The target is a histidine kinase/HSP90-like ATPase domain-containing protein from Actinoplanes, represented by this sequence: MTPVLMRQWTIDDVHDLRILRAGLREEIVDADLFDPIAVVATEFATNVLRHGTPPATVRLLAEPGRLIVDVSDQDLVGEPQFGLRPRPMGEGGLGLFLVDTFAADCGWYRTERAKHTWASFPAPQ

The starting design is an 88-residue minibinder: KKLKKFLQEIFEELKQFSPKEKIIFIVFLRAMLRFLDFVDTKEDLVKFFHRLFRRFKKKFGLSPNMDKLYEIGFEYVISRFEADNDYQ

A model of the two together, with the target as the first chain:
């Protein structure tokens, strides 16, 4: 089953993160679901702004029993790692631990156009 | 970075906790600091703190002796909020 796109945002700079948060609040009423999604989406988008190639495209996707945040940039220079996960981090890897704390699962993939980082969150259907 | 300086300042309070408990606390602070960019009022920040703290206590089984540590951490987050743009 193909996930359904609920909403999409284009993030060019930190000002656009306010628009992302407001939009996520409109789509996700349950604070227990909103909070983890907002934190992880912000982490992914911020990583693109600071370490990737803006703009970042943030997609909120739905499928039975879960929501997915998928964030892409235009940077195709880095090579994929086997396992398709954010790498485990020691002292410097708090971003990965943060995502693992809030998301049920996460990973990444490449298309011909972009690198995508995603995370999934259990949601009632 | 200011978070590292803060953690050094409260080193004695941190010593009594396991490495895992310390990492969880640092992740909590990082999540709070990420939320600062999007909070409109101090009241919203307080509400987020209570929701996040309850989530962390449930997920990680935090003991009551950690309550004070998290209060100290929240005071730090409040001071950052007030210094940035809402210093009333």
């Amino acid at each position: 089953m193909t996930p359904v796109l609920m909403r999409q945002w284009t993030i060019d700079d930190v000002h656009d993160l306010r628009i992302l948060r407001a939009g996520l609040r409109e789509e996700i009423v349950d604070a227990d679901l909103f909070d983890p999604i907002a934190v992880v989406a912000t982490e992914f988008a911020t990583n693109v702004l600071r370490h990737g190639t803006p703009p970042a495209t943030v997609r909120l996707l739905a499928e039975p029993g879960r929501l997915i945040v998928d964030v892409s940039d235009q940077d195709l220079v880095g090579e994929p790692q086997f396992g398709l996960r954010p790498r485990p981090m020691g002292e410097g890897g708090l971003g990965l631990f943060l995502v693992d704390t809030f998301a049920a699962d996460c990973g990444w993939y490449r298309t011909e156009r972009a690198k995508h980082t995603w995370a999934s969150f259990p949601a009632p259907q | 970075k200011k978070l590292k300086k803060f953690l050094q300042e409260i080193f004695e309070e941190l010593k009594q906790f396991s490495p895992k408990e310390k990492i969880i606390f640092i992740v909590f602070l990082r999540a709070m600091l990420r939320f600062l960019d999007f909070v409109d009022t101090k009241e919203d920040l307080v509400k987020f703190f209570h929701r996040l703290f309850r989530r962390f206590k449930k997920k990680f089984g935090l003991s009551p002796n950690m309550d004070k540590l998290y209060e100290i951490g929240f005071e730090y987050v409040i001071s950052r909020f007030e210094a940035d743009n809402d210093y009333q």

The site is a helical surface of the target, where a hydrophobic patch of Leu94, Phe97, Leu98 and Phe102, together with Thr101, is accompanied by charged residues including Arg21, Asp35 and Glu43. The binder meets it with its second helix, from Ile23 to Phe38, and its third, from Phe48 to Phe60. All structures and effects described here are computed, with each effect obtained by comparing predicted interfaces, and none is measured. Every mutant is built on the best design so far and judged against it.

The first mutant, Ile26Asn, is predicted to be harmless but brings no benefit. Isoleucine only grazes the target's Leu94, and asparagine packs against it. This position in the binder's second helix seems to tolerate a polar group, and the starting design stays in place.

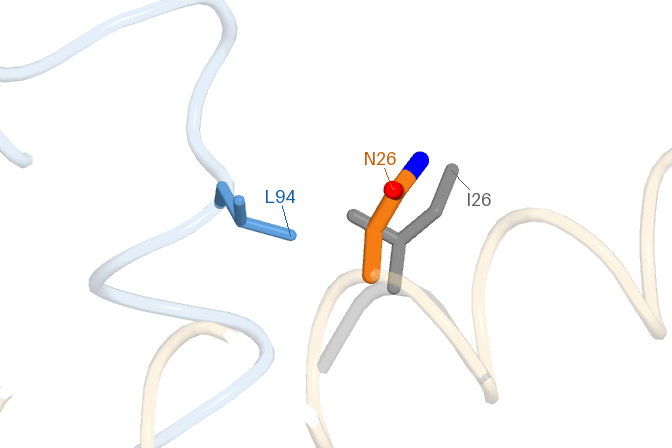
Ile26Asn beside the target's Leu94, with the old side chain in gray, the new one in orange and the target in blue. Here and below, any dashes link polar atoms that lie close in one sampled model; only those that persist from model to model count as bonds in the text.

Asp40Trp also has a neutral predicted effect and is not kept. The aspartate, in a binder loop, brushes the target's Arg21, and the much larger tryptophan merely brushes Arg18 instead. The binder's Arg30 meanwhile stops packing on target Leu94.

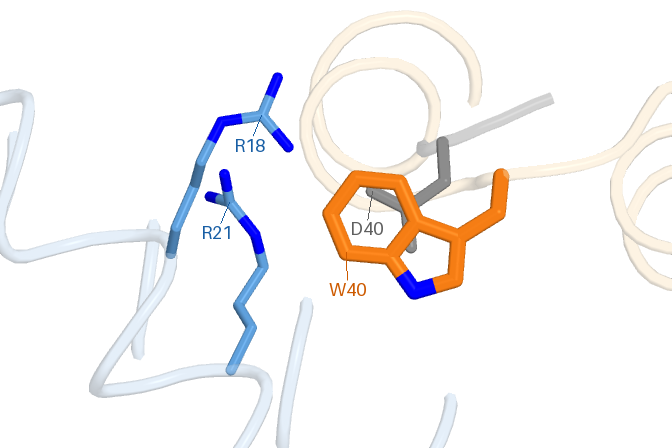
Asp40Trp with the target's Arg18 and Arg21.

Arg51Lys with Leu52Phe gives a large predicted loss. In the binder's third helix, Arg51 packs on target Ala31 and forms a salt bridge with target Asp35, while Leu52 rests on target Phe102. The mutant cannot be placed reliably on the target. Lysine keeps the charge but lacks arginine's reach, and phenylalanine adds bulk, so either could be responsible.

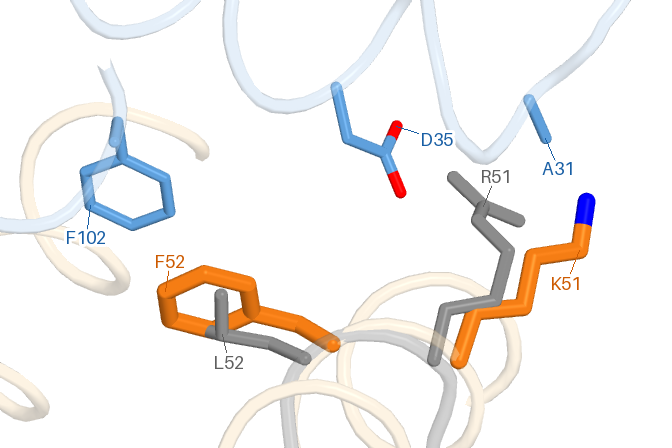
Arg51Lys and Leu52Phe, laid onto the earlier pose, with the target's Ala31, Asp35 and Phe102.

For Ile23Val with Arg51Glu, the predicted effect is strongly negative, again without a dependable binding geometry. Valine shortens a side chain that packs on the target's Phe97. Glutamate puts a negative charge where arginine paired with target Asp35, which is the likelier difficulty, although the pair is not separated.

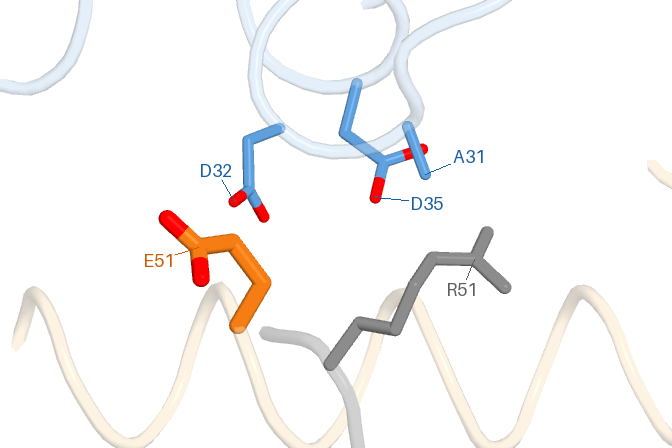
Arg51Glu with the target's Ala31, Asp32 and Asp35.

Phe48Asn with Arg51His is predicted to be very harmful, and its placement is likewise uncertain. Both original side chains contact the target's Asp35, the ring by packing and the arginine by charge. A small amide and a mostly neutral histidine probably replace neither role well.

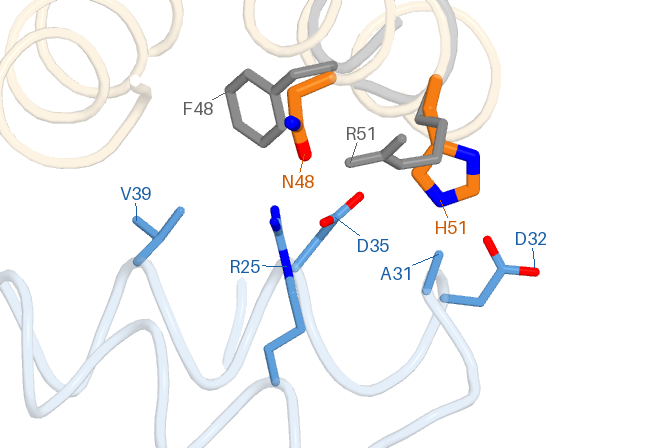
Arg51His and Phe48Asn, laid onto the earlier pose, around the target's Ala31, Asp32 and Asp35.

Arg34Leu with Asp40Ala produces a predicted gain and becomes the best design so far. In the second helix, Arg34 forms a salt bridge with the target's Glu43 but also lies near the like-charged Arg50. Leucine gives up both interactions and packs on target Arg21, Val39 and Thr42, while Ala40 makes no lasting contact. Nonpolar packing plausibly suits position 34 better than a charge with mixed neighbors, even though the binder's Arg30 now approaches target Arg50. The contribution of Ala40 remains unresolved.

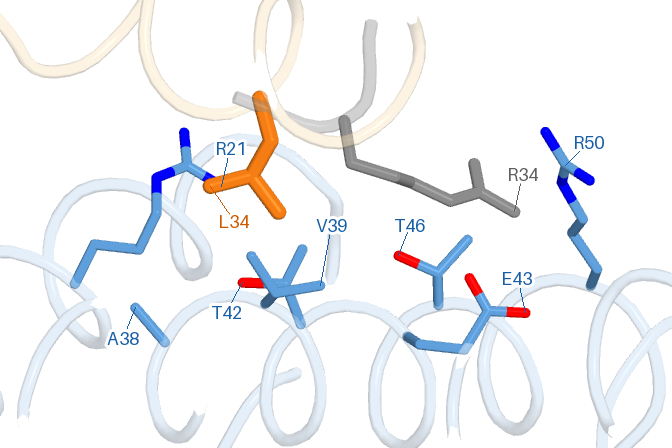
Arg34Leu among the target's Arg21, Val39, Thr42, Glu43 and Arg50.

Ala31Gly with Lys59Met brings a large predicted loss. The binder's Ala31 packs on target Phe102, whereas glycine only skims target Val39. Lys59, which in this background donates a hydrogen bond to the backbone of target Asp100, gives way to a methionine lying on Thr101. The binder's Arg55 also moves its hydrogen bond from the backbone of target Asp32 to that of Phe102. Beyond these changes, glycine may destabilize the second helix.

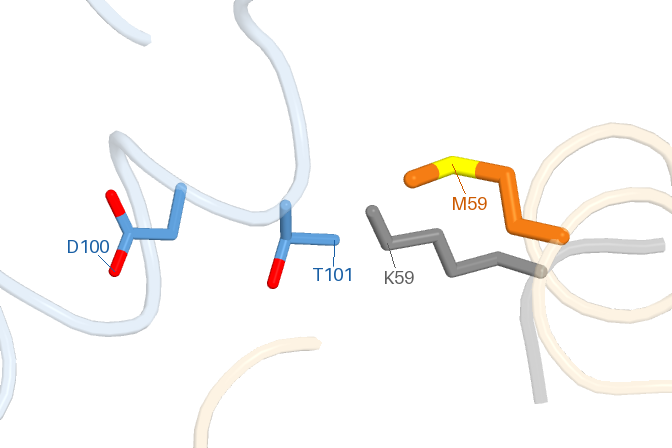
Lys59Met with the target's Asp100 and Thr101.

The predicted effect of Phe38Met with Phe60Asp is negative. Phe38 spreads over the target's Arg21, Ala22, Arg25 and Phe34, while methionine packs on Arg21 and Ala38 and makes a backbone hydrogen bond to Arg21. Phe60 covers target Phe97 and Thr101, but aspartate holds neither, and the binder's Ile24 also leaves Phe97. Reduced nonpolar coverage at both ends of the interface is a reasonable explanation.

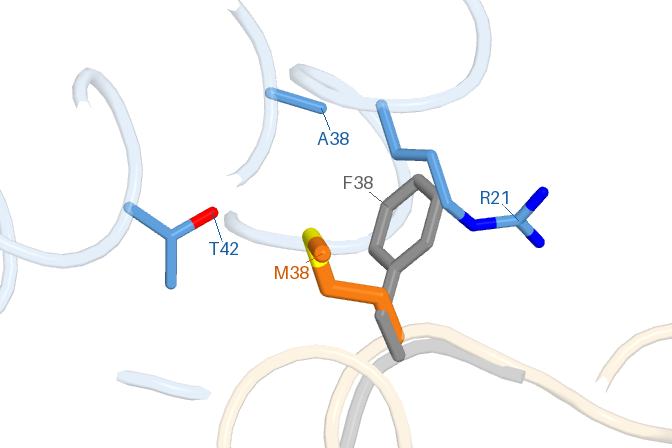
Phe38Met, with the old binder laid onto the new pose, near the target's Arg21, Ala38 and Thr42.

Arg54Lys with Phe56Ile is predicted to be highly harmful. Arg54 has a salt bridge with the target's Asp32 and Phe56 packs on target Thr101 and Phe102, yet neither replacement stays in contact. The shorter side chains apparently fail to span the gap from the third helix. The binder's Phe60 also loses target Phe97, and new contacts from binder Val27 and Asp37 do not compensate.

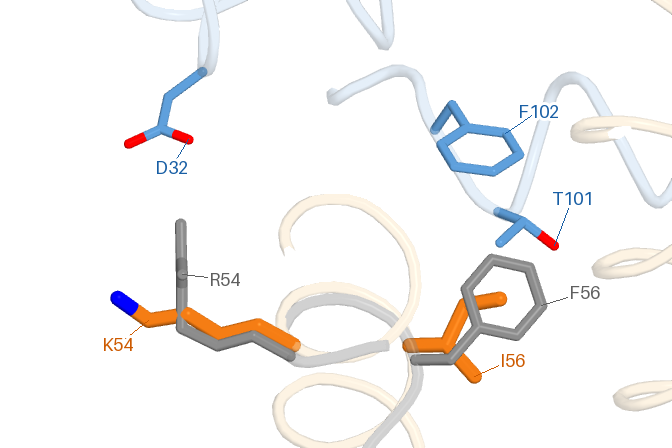
Phe56Ile and Arg54Lys with the target's Asp32, Thr101 and Phe102.

With Phe48His and Phe56Tyr, the predicted loss is large and no reliable complex emerges. The original rings lie on the target's Asp35 and on Thr101 and Phe102, respectively. Both replacements are aromatic but more polar, suggesting that a ring alone is insufficient at one or both positions.

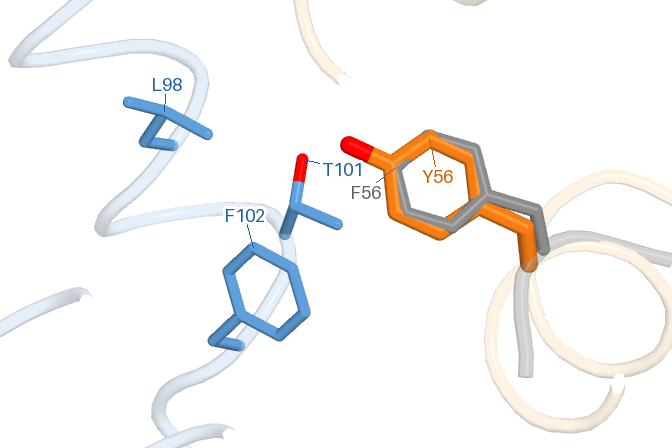
Phe56Tyr with the target's Leu98, Thr101 and Phe102.

Ile24Tyr alone has a negative predicted effect. Isoleucine packs on the target's Phe97 from the second helix, while tyrosine finds no stable partner, and the binder's Phe60 loses Phe97 too. The larger ring seems to disturb the packing around this target residue.

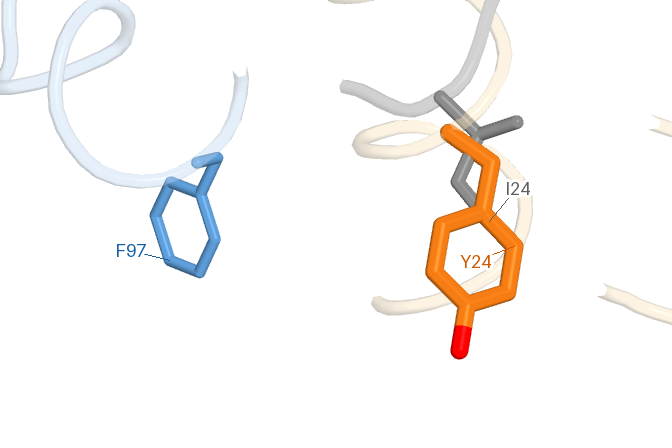
Ile24Tyr beside the target's Phe97.

Arg51Trp with Arg55Glu incurs a large predicted loss, with no trustworthy placement. Tryptophan cannot form the salt bridge to target Asp35. Arg55 donates a hydrogen bond to the backbone of target Asp32 and packs on Pro36 and Phe102, and glutamate would bring negative charge to this already acidic region. Every replacement of Arg51 so far accompanies a large loss, although always alongside another substitution.

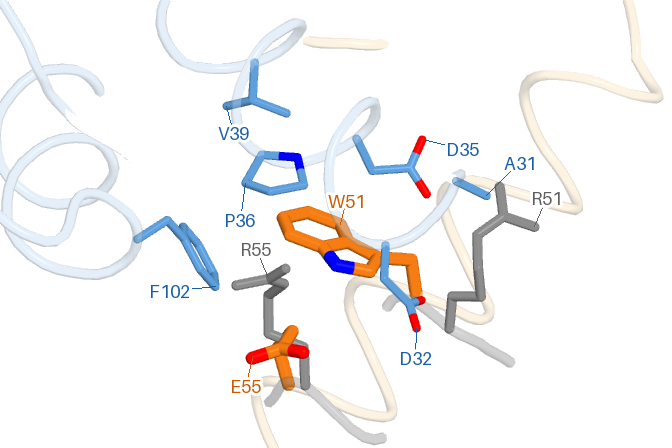
Arg51Trp and Arg55Glu near the target's Asp32, Asp35, Pro36 and Phe102.

Asp37Gln with Lys59Ser is predicted to be very harmful. Position 37 stays marginal, brushing the target's Leu17 and Arg18 instead of Arg18 and Arg21. Serine does not maintain the lysine's hydrogen bond to the backbone of target Asp100, presumably because it is too short, and the binder's Arg54 loses its salt bridge with target Asp32. The clearer structural changes thus fall on the third helix.

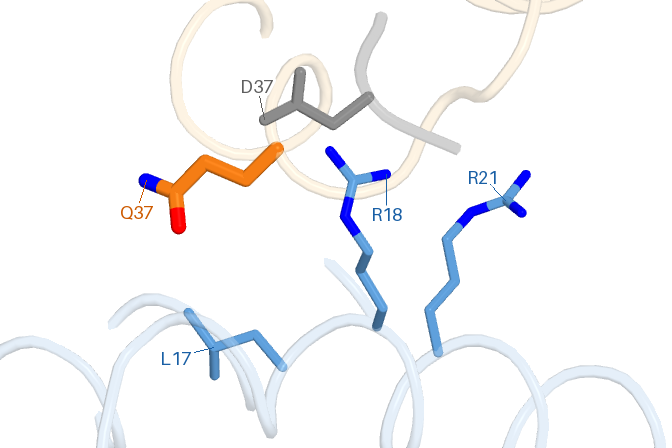
Asp37Gln with the target's Leu17, Arg18 and Arg21.

Phe35Met is predicted to be helpful and is carried forward. The binder's phenylalanine packs on target Phe34 and Asp35, whereas methionine reaches target Arg21, Phe34, Ala38 and Val39. Its flexible chain probably follows this surface more closely than a rigid ring. Target Arg21 also gains a backbone hydrogen bond from binder Leu34 and a salt bridge with binder Asp37, while the binder's Arg51 is no longer near the like-charged target Arg25.

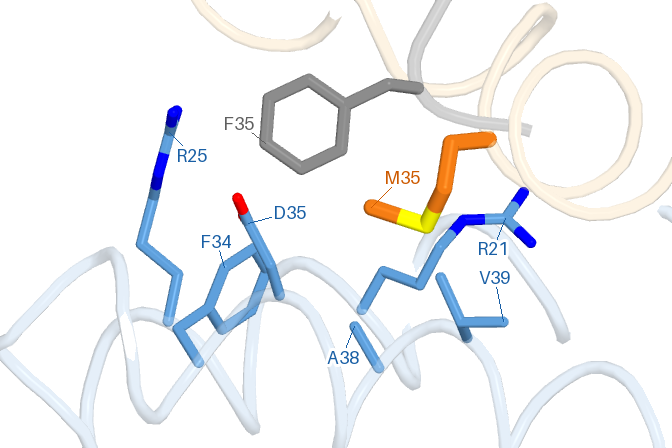
Phe35Met among the target's Arg21, Phe34, Asp35, Ala38 and Val39.

Asp37Gln, now made alone, gives a predicted loss. Glutamine hydrogen-bonds to the target's Arg21 and packs against it, but cannot retain the salt bridge. The binder's Leu34 and Met35 also lose their interactions with Arg21, and binder Phe38 rearranges. The negative charge may help hold this arginine where its neighbors can use it.

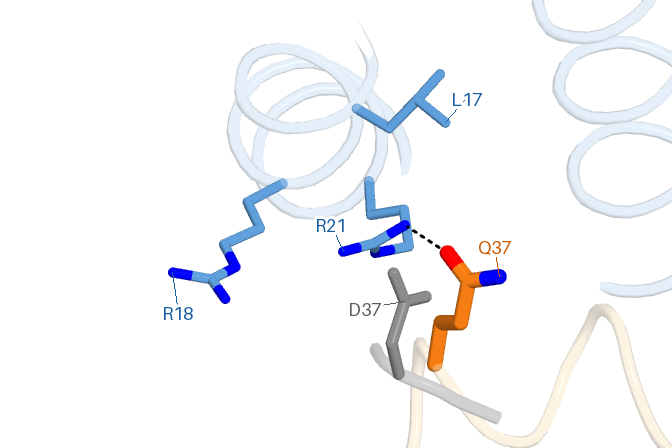
Asp37Gln beside the target's Leu17, Arg18 and Arg21.

Ile23Leu yields neither a predicted gain nor a loss, and is set aside. Leucine preserves the packing on the target's Phe97 and adds Leu94, so the two isomers appear to serve about equally well.

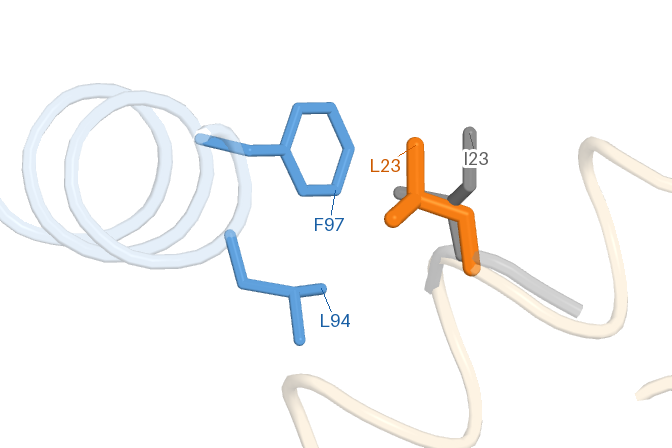
Ile23Leu with the target's Leu94 and Phe97.

For Met35Asp with Phe60Asp, the predicted effect is strongly negative. The new aspartate at binder position 35 forms a salt bridge with target Arg21 but abandons the methionine's packing, and binder Asp37 loses its own bridge. Binder Leu34 lets go of target Arg21 and Thr42, and Asp60 again fails to hold target Phe97 and Thr101. In effect, one ion pair replaces another while nonpolar contact is lost.

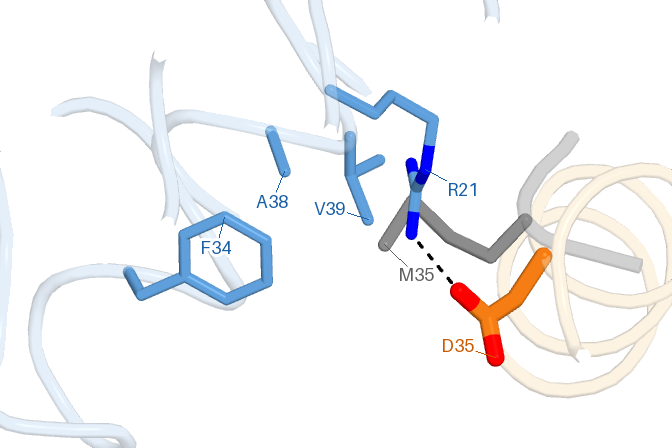
Met35Asp with the target's Arg21, Phe34, Ala38 and Val39.

Ile26Leu with Arg55Phe has a positive predicted effect, making this mutant the best design so far. Leucine packs on the target's Leu94 as isoleucine did. Phe55 keeps the contact with target Phe102 while giving up Pro36 and the hydrogen bond to Asp32. Elsewhere, binder Val27 gains target Thr101 and binder Arg30 gains Leu94. An aromatic partner may suit Phe102, but the benefit cannot be assigned to either substitution alone.

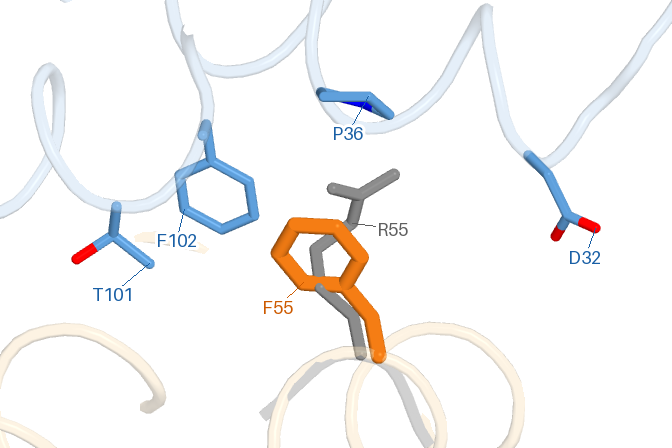
Arg55Phe with the target's Asp32, Pro36, Thr101 and Phe102.

Ile23Leu with Pro64Lys leaves the prediction essentially unchanged and is not adopted. Leucine again packs on the target's Phe97, and position 64, in the binder's fourth helix, makes no persistent contact as either residue. Added packing between binder Phe38 and target Arg25 brings no evident benefit.

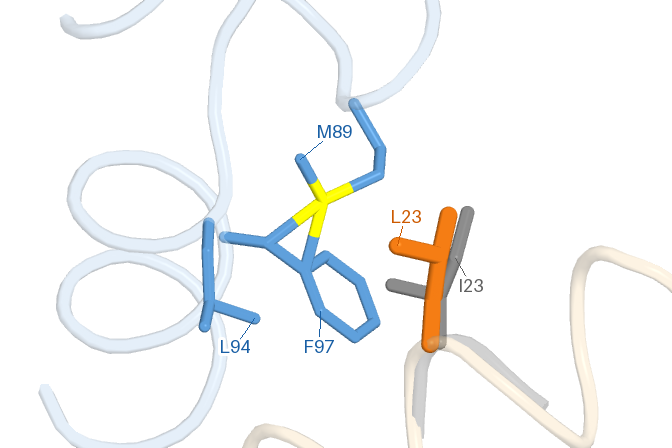
Ile23Leu with the target's Met89, Leu94 and Phe97.

The best design overall carries Ile26Leu, Arg34Leu, Phe35Met, Asp40Ala and Arg55Phe. It shows a large predicted gain over the start, with a confidently modelled interface, and has this sequence: KKLKKFLQEIFEELKQFSPKEKIIFLVFLRAMLLMLDFVATKEDLVKFFHRLFRFFKKKFGLSPNMDKLYEIGFEYVISRFEADNDYQ

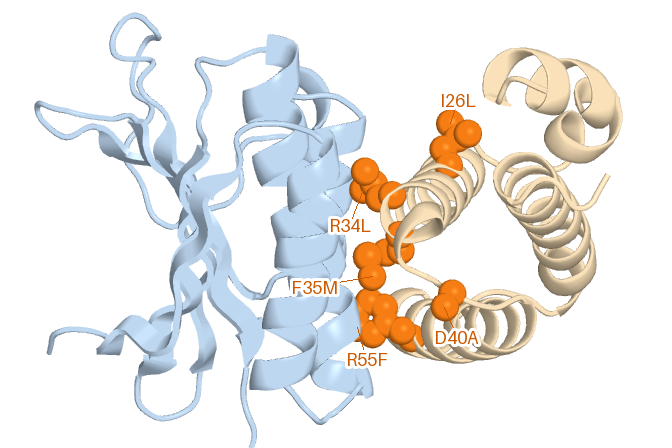
The final complex, with the target in pale blue, the binder in pale orange and the side chains that differ from the start as orange spheres.

Against this target, the predictions favor broad nonpolar coverage supported by well-placed charges. On the target's Leu94, Phe97, Leu98, Thr101 and Phe102, they favor aliphatic side chains at binder positions 23, 24, 27 and 52, alanine at 31, and phenylalanine at 55, 56 and 60. Around target Arg21, Phe34, Val39 and Thr42, they favor binder Leu34, Met35 and Phe38, with binder Phe48 lying on target Asp35. The retained salt bridges join binder Asp37 to target Arg21, binder Arg51 to target Asp35, and binder Arg30 to target Glu43, the last never tested by substitution. Binder positions 26, 40 and 64 appear tolerant.

The predictions disfavor tyrosine at binder position 24 and removal of the charge at 37. With less certainty, because the substitutions come in pairs, they also disfavor replacing the binder's Arg51 or Lys59, introducing glycine at 31, placing acids at 35, 55 or 60, and exchanging the phenylalanines at 48 and 56 for smaller or more polar residues.